A binder for this site on the chromosome segregation ATPase-like protein from Aphanothecaceae has to satisfy a chemically mixed surface, where hydrophobic side chains lie among acidic, basic and neutral polar ones across strands, loops and a helix. The starting design, a 91-residue minibinder, meets it with two helices. All structures and binding effects here are computational estimates that experiments would have to confirm.

Target sequence: MNWYLVSCRPNKRDLFLKQLDFEIDKNQLGDLFLEKISPSDAMYKDMVLLQISDLSSARIHLKKIEQFQKIEARALSERQVQQFLG

Starting binder: SGKGGRTKEEEFAVSRLLYNESVIWASINKDLIEKWTWRLKNEKLGEEERREIESSLRKAKRIYRQAKKDVKVKRKDLQEAERALGLKLTP

Predicted complex (target, then binder):
Amino acid sequence: MNWYLVSCRPNKRDLFLKQLDFEIDKNQLGDLFLEKISPSDAMYKDMVLLQISDLSSARIHLKKIEQFQKIEARALSERQVQQFLG
Amino acid sequence: SGKGGRTKEEEFAVSRLLYNESVIWASINKDLIEKWTWRLKNEKLGEEERREIESSLRKAKRIYRQAKKDVKVKRKDLQEAERALGLKLTP
């Protein structure tokens, strides 16, 4: 399992997270999407850090969410996660 | 023994990890600069949102300048570790 950077449509991070929570509950994806962290710095306001067990499977579900834009395919190290949290 | 300090193999592994991290960090901040620049040029923004984006863009540019310097430093460190092991140098 790894941490990934996800980008949302402008000003839609809260809606994205609500839609993601709905997908997780509906399809029982708690073992796929393990953790979610929203960086507080304004420069990252449209970004979410997601801990994901399988990137290929996660992409399938993320693409269903209208507010989803992109997931960085290269996993973040723990140190890089801390850089986003500041 | 080499347990009191890093071996050449350990130095290579650390240098490769740090180089890869520096490349990812630079890439992320470059993408942020491009996204914010596009929004300022192409979207109709309220005054407050425009100011927030301009502030975020200035910060991302500052971070990116340092990130590019860090990539160059880490690339040289990795090449030095590769040379010490007789490996092909990372371009």

Every mutation is in the binder, and each mutant is built on and compared with the running best, initially the starting design.

## p.Trp25Glu/p.Lys59Gly

Trp25 in helix 1 rests on target Gln83 and Phe84, while Lys59 in helix 2 forms a salt bridge with target Asp41 and touches Met43. The mutant scores far below the start and has no reliable docked position. Losing an aromatic contact and introducing a helix-weakening glycine could both contribute.

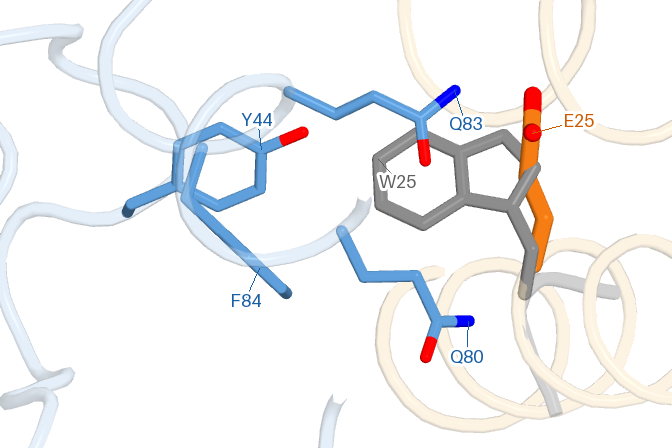
p.Trp25Glu overlaid on the earlier pose near target Gln83 and Phe84, with the old side chain gray, the new one orange and target residues blue. Only one of the repeated predictions is pictured each time, with dashes for its possible hydrogen bonds; the text follows the consensus of the predictions, so the two can differ.

## p.Glu21Tyr/p.Leu32Ile

Glu21 in helix 1 forms a salt bridge with target Arg79 and hydrogen bonds with Ser77 and, through backbone, Gln80. Leu32 contacts target Tyr44 and Met47. The pair is predicted to destabilize the complex severely, and no dependable pose emerges. Tyrosine cannot supply the negative charge, and β-branched isoleucine may fit poorly, but their effects are not separated.

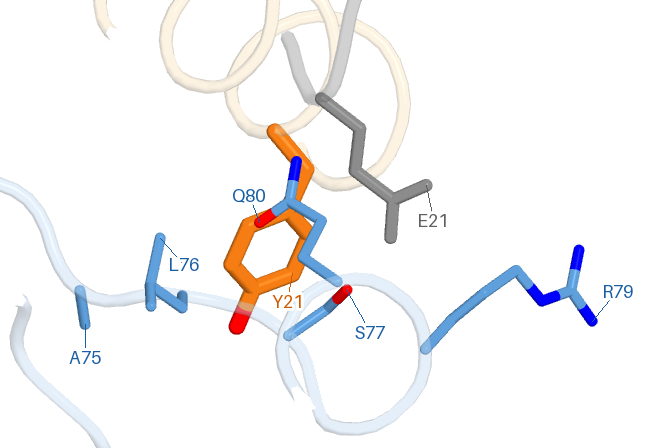
p.Glu21Tyr beside target Ser77, Arg79 and Gln80.

## p.Ile24Thr

Ile24 in helix 1 lies against target Arg74. With threonine the score is essentially unchanged, so the start remains the running best. Thr24 keeps that contact, suggesting that a smaller branched residue suffices. Elsewhere, binder Lys35 and Trp36 gain contacts, while Ser27 loses its hydrogen bond to target Arg74.

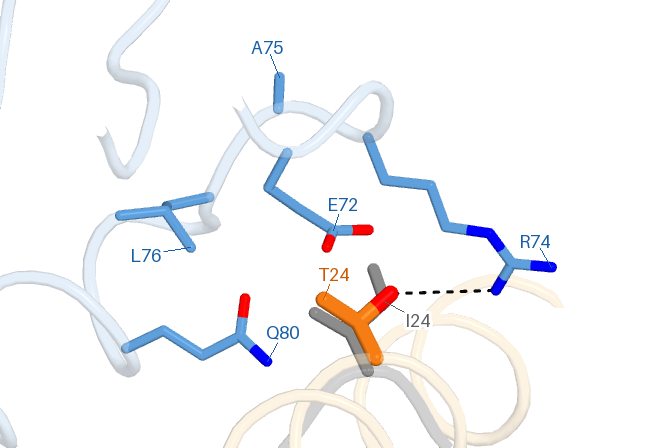
p.Ile24Thr near target Glu72, Arg74 and Leu76.

## p.Arg39Leu/p.Glu49Leu

Arg39 in helix 1 touches target Pro10 and sits near the like-charged Lys45. Glu49 in helix 2 pairs with that lysine and hydrogen bonds to target Asn11. This mutant is inferior by the score. Neither leucine keeps a steady contact, and binder Glu52 also loses its salt bridge to target Lys45. These polar loops seem to offer leucine little.

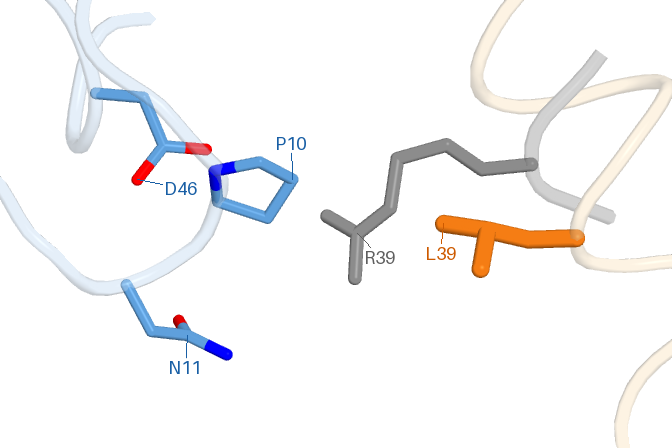
p.Arg39Leu with target Pro10, Asn11 and Asp46.

## p.Arg39Lys

Here only Arg39, the neighbor of target Pro10, changes, and its charge is retained. The mutant scores far below the running best. Lys39 only grazes Pro10, and hydrogen bonds from binder Glu49 to target Asn11 and from binder Ser27 to target Arg74 disappear. Arginine's reach and flat guanidinium group may matter more than charge alone.

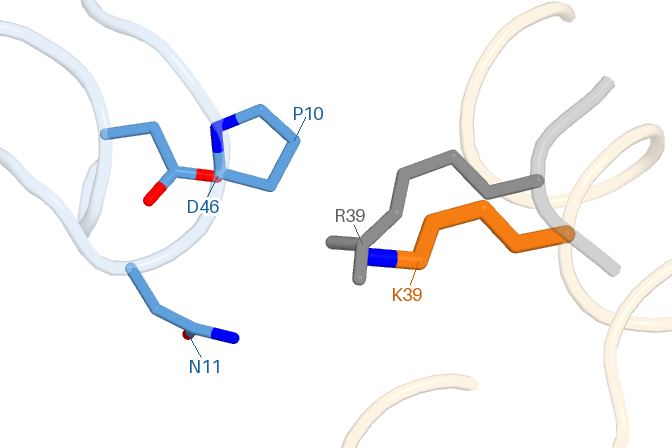
p.Arg39Lys with target Pro10, Asn11 and Asp46.

## p.Glu49Lys/p.Ser56Phe

Both positions lie in helix 2, where Glu49 engages target Asn11 and Lys45, and Ser56 touches target Met43. Together the mutations are predicted to destabilize the complex. Phe56 reaches target Ala42 as well as Met43, but Lys49 puts positive charge beside Lys45, whose salt bridge with binder Glu52 is lost too. Repulsion may outweigh any benefit from the ring.

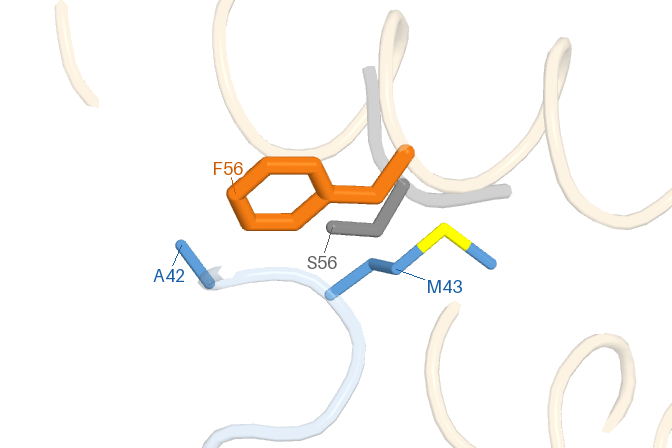
p.Ser56Phe next to target Ala42 and Met43.

## p.Asp31Tyr

Asp31 in helix 1 forms a salt bridge with target Lys70 but also lies near the acidic Glu72. Tyrosine is predicted to stabilize the complex, and this mutant becomes the running best. Tyr31 hydrogen bonds to target Ser7 and Gln69 and lies against Ser7, Met47 and Lys70. Binder Lys35 and Trp36 gain hydrogen bonds to the target backbone at Cys8 and Met43, respectively. A neutral ring with a hydroxyl probably suits these strands by covering more surface while removing a repulsion.

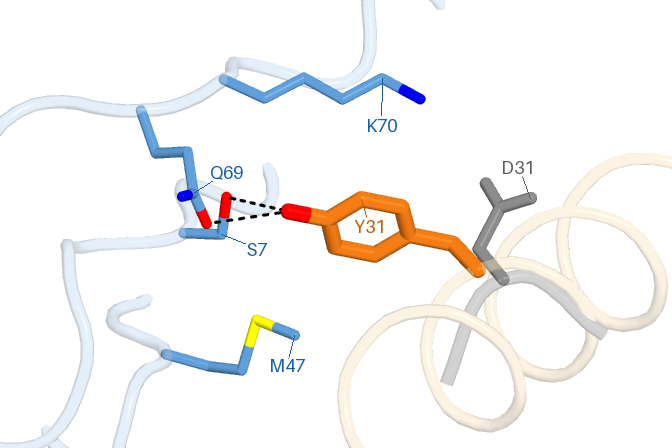
p.Asp31Tyr among target Ser7, Met47, Gln69 and Lys70.

## p.Glu21Tyr/p.Ala60Leu

In the Tyr31 design, Glu21 still engages target Ser77, Arg79 and Gln80, and Ala60 in helix 2 just brushes target Met43. The mutant is far inferior by the score, with its placement on the target uncertain. Loss of the glutamate's polar network is a plausible cause, though Leu60 could also crowd its surroundings.

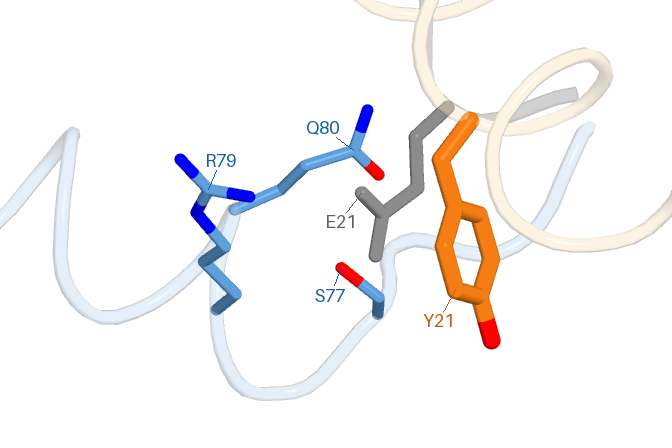
p.Glu21Tyr with target Ser77, Arg79 and Gln80.

## p.Glu21Lys/p.Arg39Asn

Glu21 pairs with target Arg79, while Arg39 touches target Pro10 and, in this background, forms a salt bridge with Asp46. Replacing both is predicted to destabilize the complex greatly, leaving no trustworthy pose. Lysine would face Arg79 with a like charge, and asparagine is short and neutral, so either could be responsible.

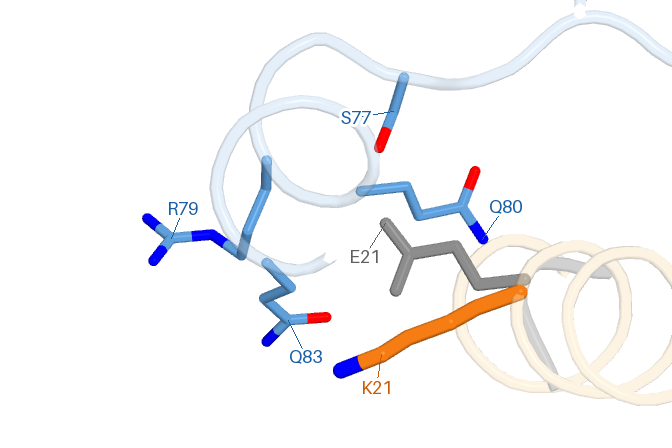
p.Glu21Lys near target Ser77, Arg79, Gln80 and Gln83.

## p.Ile24Thr/p.Ser56Trp

Ile24 contacts target Arg74, and Ser56 contacts target Met43. This mutant scores above the Tyr31 design and becomes the running best, carrying both mutations forward. Thr24 stays on Arg74, while Trp56 spreads over target Ala42, Met43 and Lys45. Binder Val23 now meets target Arg74, and Ser27 switches its hydrogen bond from Arg74 to Glu72, although Tyr31 and Leu32 each give up some packing. Since p.Ile24Thr alone made no difference earlier, the broad indole is the likelier source of the gain, but it is not tested alone.

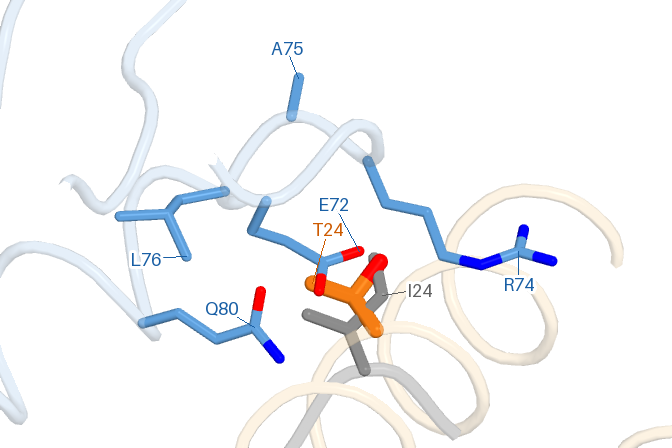
p.Ile24Thr beside target Glu72, Arg74 and Leu76.

## p.Val23Ile/p.Ile28Val

In helix 1, Val23 touches target Arg74, and Ile28 sits against target Leu5, Glu72 and Phe84. The mutant is inferior to the running best by the score. Ile23 keeps its partner, whereas Val28 no longer reaches Phe84. Shortening this side chain may leave the hydrophobic patch underfilled, though the two mutations are not separated.

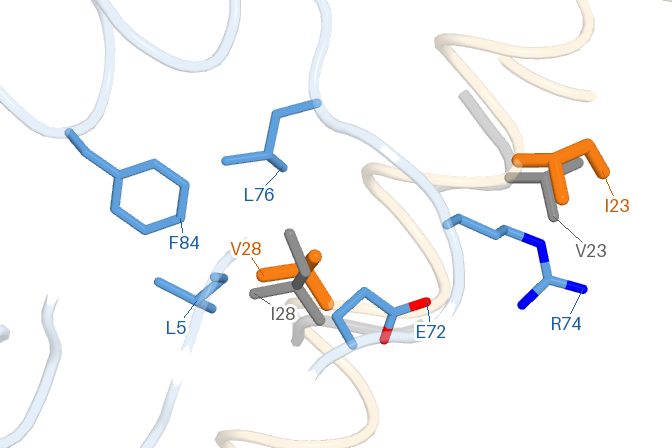
p.Val23Ile/p.Ile28Val with target Leu5, Glu72, Arg74 and Phe84.

## p.Glu21Tyr/p.Lys59Leu

Glu21 retains its network with target Ser77, Arg79 and Gln80, while Lys59 now contacts only target Met43. The combination scores far below the running best. Leu59 still meets Met43, and Tyr21 keeps the backbone hydrogen bond to Gln80, but the Arg79 salt bridge and Ser77 hydrogen bond are gone. Binder Lys35 also loses its bonds to target Ser7 and Gln69. The missing carboxylate is the likelier cause, as in the other Tyr21 mutants.

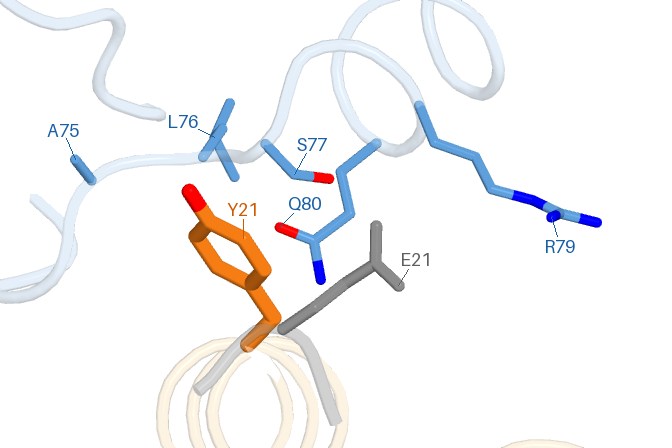
p.Glu21Tyr alongside target Ser77, Arg79 and Gln80.

## p.Trp25Tyr/p.Ile28Lys

Trp25 and Ile28 share target Phe84, with Trp25 also touching Gln83 and Ile28 touching Leu5 and Glu72. A large destabilization of the complex is predicted, and the binder cannot be placed with confidence. Burying a lysine in this hydrophobic patch would probably be costly, and tyrosine covers less surface than tryptophan.

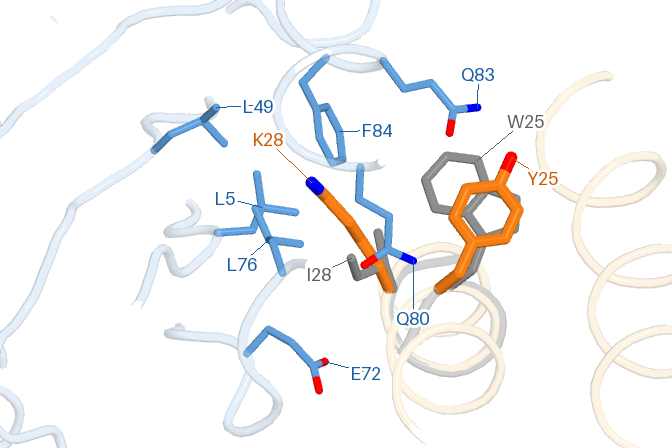
p.Trp25Tyr/p.Ile28Lys overlaid on the earlier pose near target Leu5, Glu72, Gln83 and Phe84.

## p.Arg39Phe

In the running best, Arg39 leans on target Pro10. Phenylalanine here is inferior by the score. Phe39 keeps the proline contact, so the contacts do not readily explain the drop. The acidic target Asp46 nearby may favor arginine's combination of flat shape and charge.

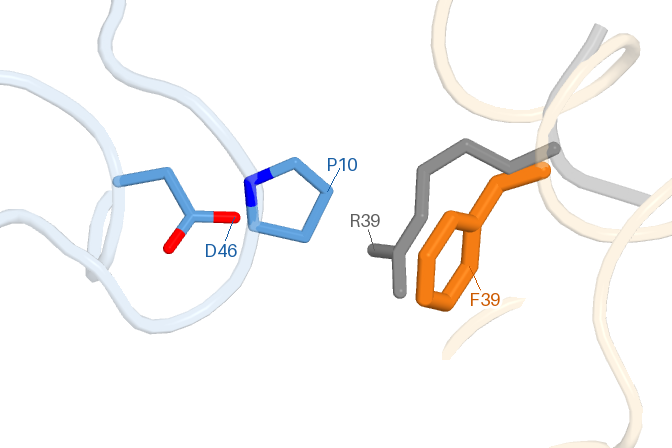
p.Arg39Phe near target Pro10 and Asp46.

## p.Lys59Ile

Lys59 lies against target Met43. The isoleucine mutant scores about level with the running best and is not carried forward. Ile59 makes the same contact, which suggests that the hydrocarbon portion of the side chain is what counts in this background.

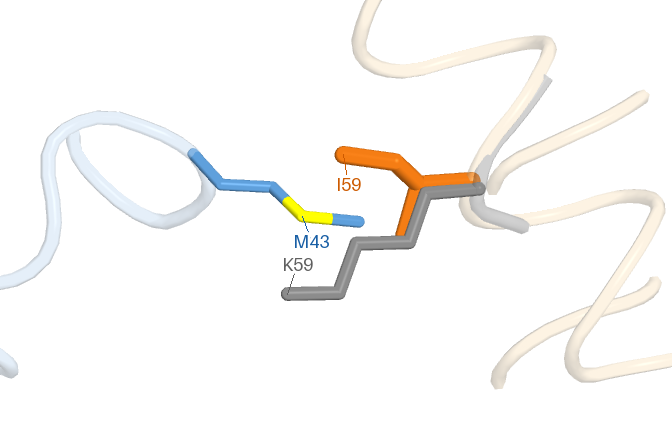
p.Lys59Ile next to target Met43.

## p.Leu18Met/p.Glu49Arg

Leu18 in helix 1 has only a glancing contact with target Arg79, as does Glu49 with target Asn11. The pair is predicted to destabilize the complex. Met18 finds no steady partner, and Arg49 sits near target Lys45. As with Lys49, charge repulsion is a plausible cost, despite a regained salt bridge between binder Arg39 and target Asp46.

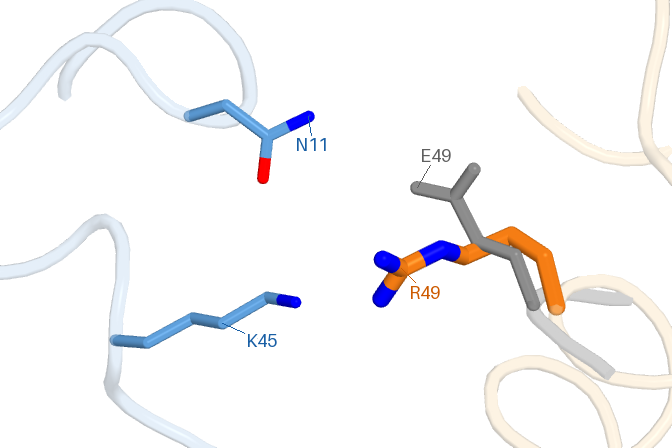
p.Glu49Arg near target Asn11 and Lys45.

## p.Thr24Tyr/p.Lys35Met

Thr24 touches target Arg74. Lys35 in helix 1 hydrogen bonds to target Ser7, Gln69 and the Cys8 backbone, and lies along Met47. This mutant scores far below the running best. Tyr24 adds a hydrogen bond to the Arg74 backbone and reaches target Leu76, but Met35 has no lasting contact, and binder Ser27 and Ile28 lose touch with target Glu72. Removing the lysine's amino group probably hurts, and the bulky tyrosine may also shift the helix.

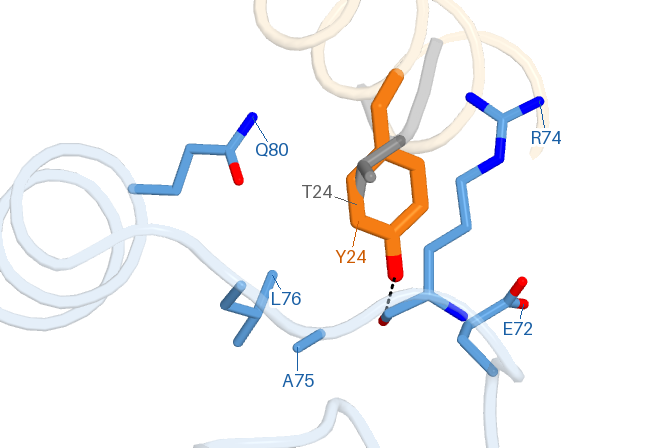
p.Thr24Tyr among target Glu72, Arg74 and Leu76.

## What the target favors

The best design overall is p.Ile24Thr/p.Asp31Tyr/p.Ser56Trp, which scores far above the start and has a confidently predicted interface.

Final binder: SGKGGRTKEEEFAVSRLLYNESVTWASINKYLIEKWTWRLKNEKLGEEERREIESWLRKAKRIYRQAKKDVKVKRKDLQEAERALGLKLTP

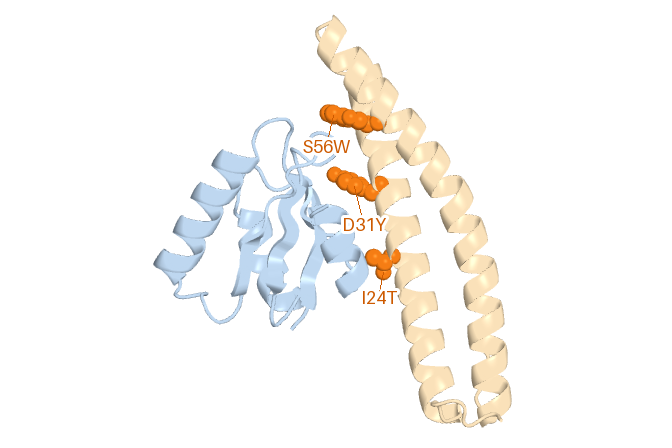
The final complex, with the target pale blue, the binder pale orange and the side chains that differ from the start as orange spheres.

The predictions favor an interface carried mainly by helix 1. It uses an acid at binder position 21 for target Ser77 and Arg79, and large hydrophobic residues, Trp25 and Ile28, over target Phe84. Lys35 donates hydrogen bonds to target Ser7, Cys8 and Gln69. These preferences are inferred from paired mutations. Single mutations give firmer support for tyrosine over aspartate at binder position 31, against target Ser7 and Lys70, and for arginine over lysine or phenylalanine at position 39, beside target Pro10.

On helix 2, the predictions appear to favor a broad aromatic residue at position 56, covering target Ala42, Met43 and Lys45. There is some latitude at binder position 24, which accepts isoleucine or threonine, and at 59, which accepts lysine or isoleucine. The modelled outcomes argue against removing the acid at 21 or the amine at 35, shrinking or charging the hydrophobic residues at 25 and 28, and placing a positive charge at 49 next to target Lys45.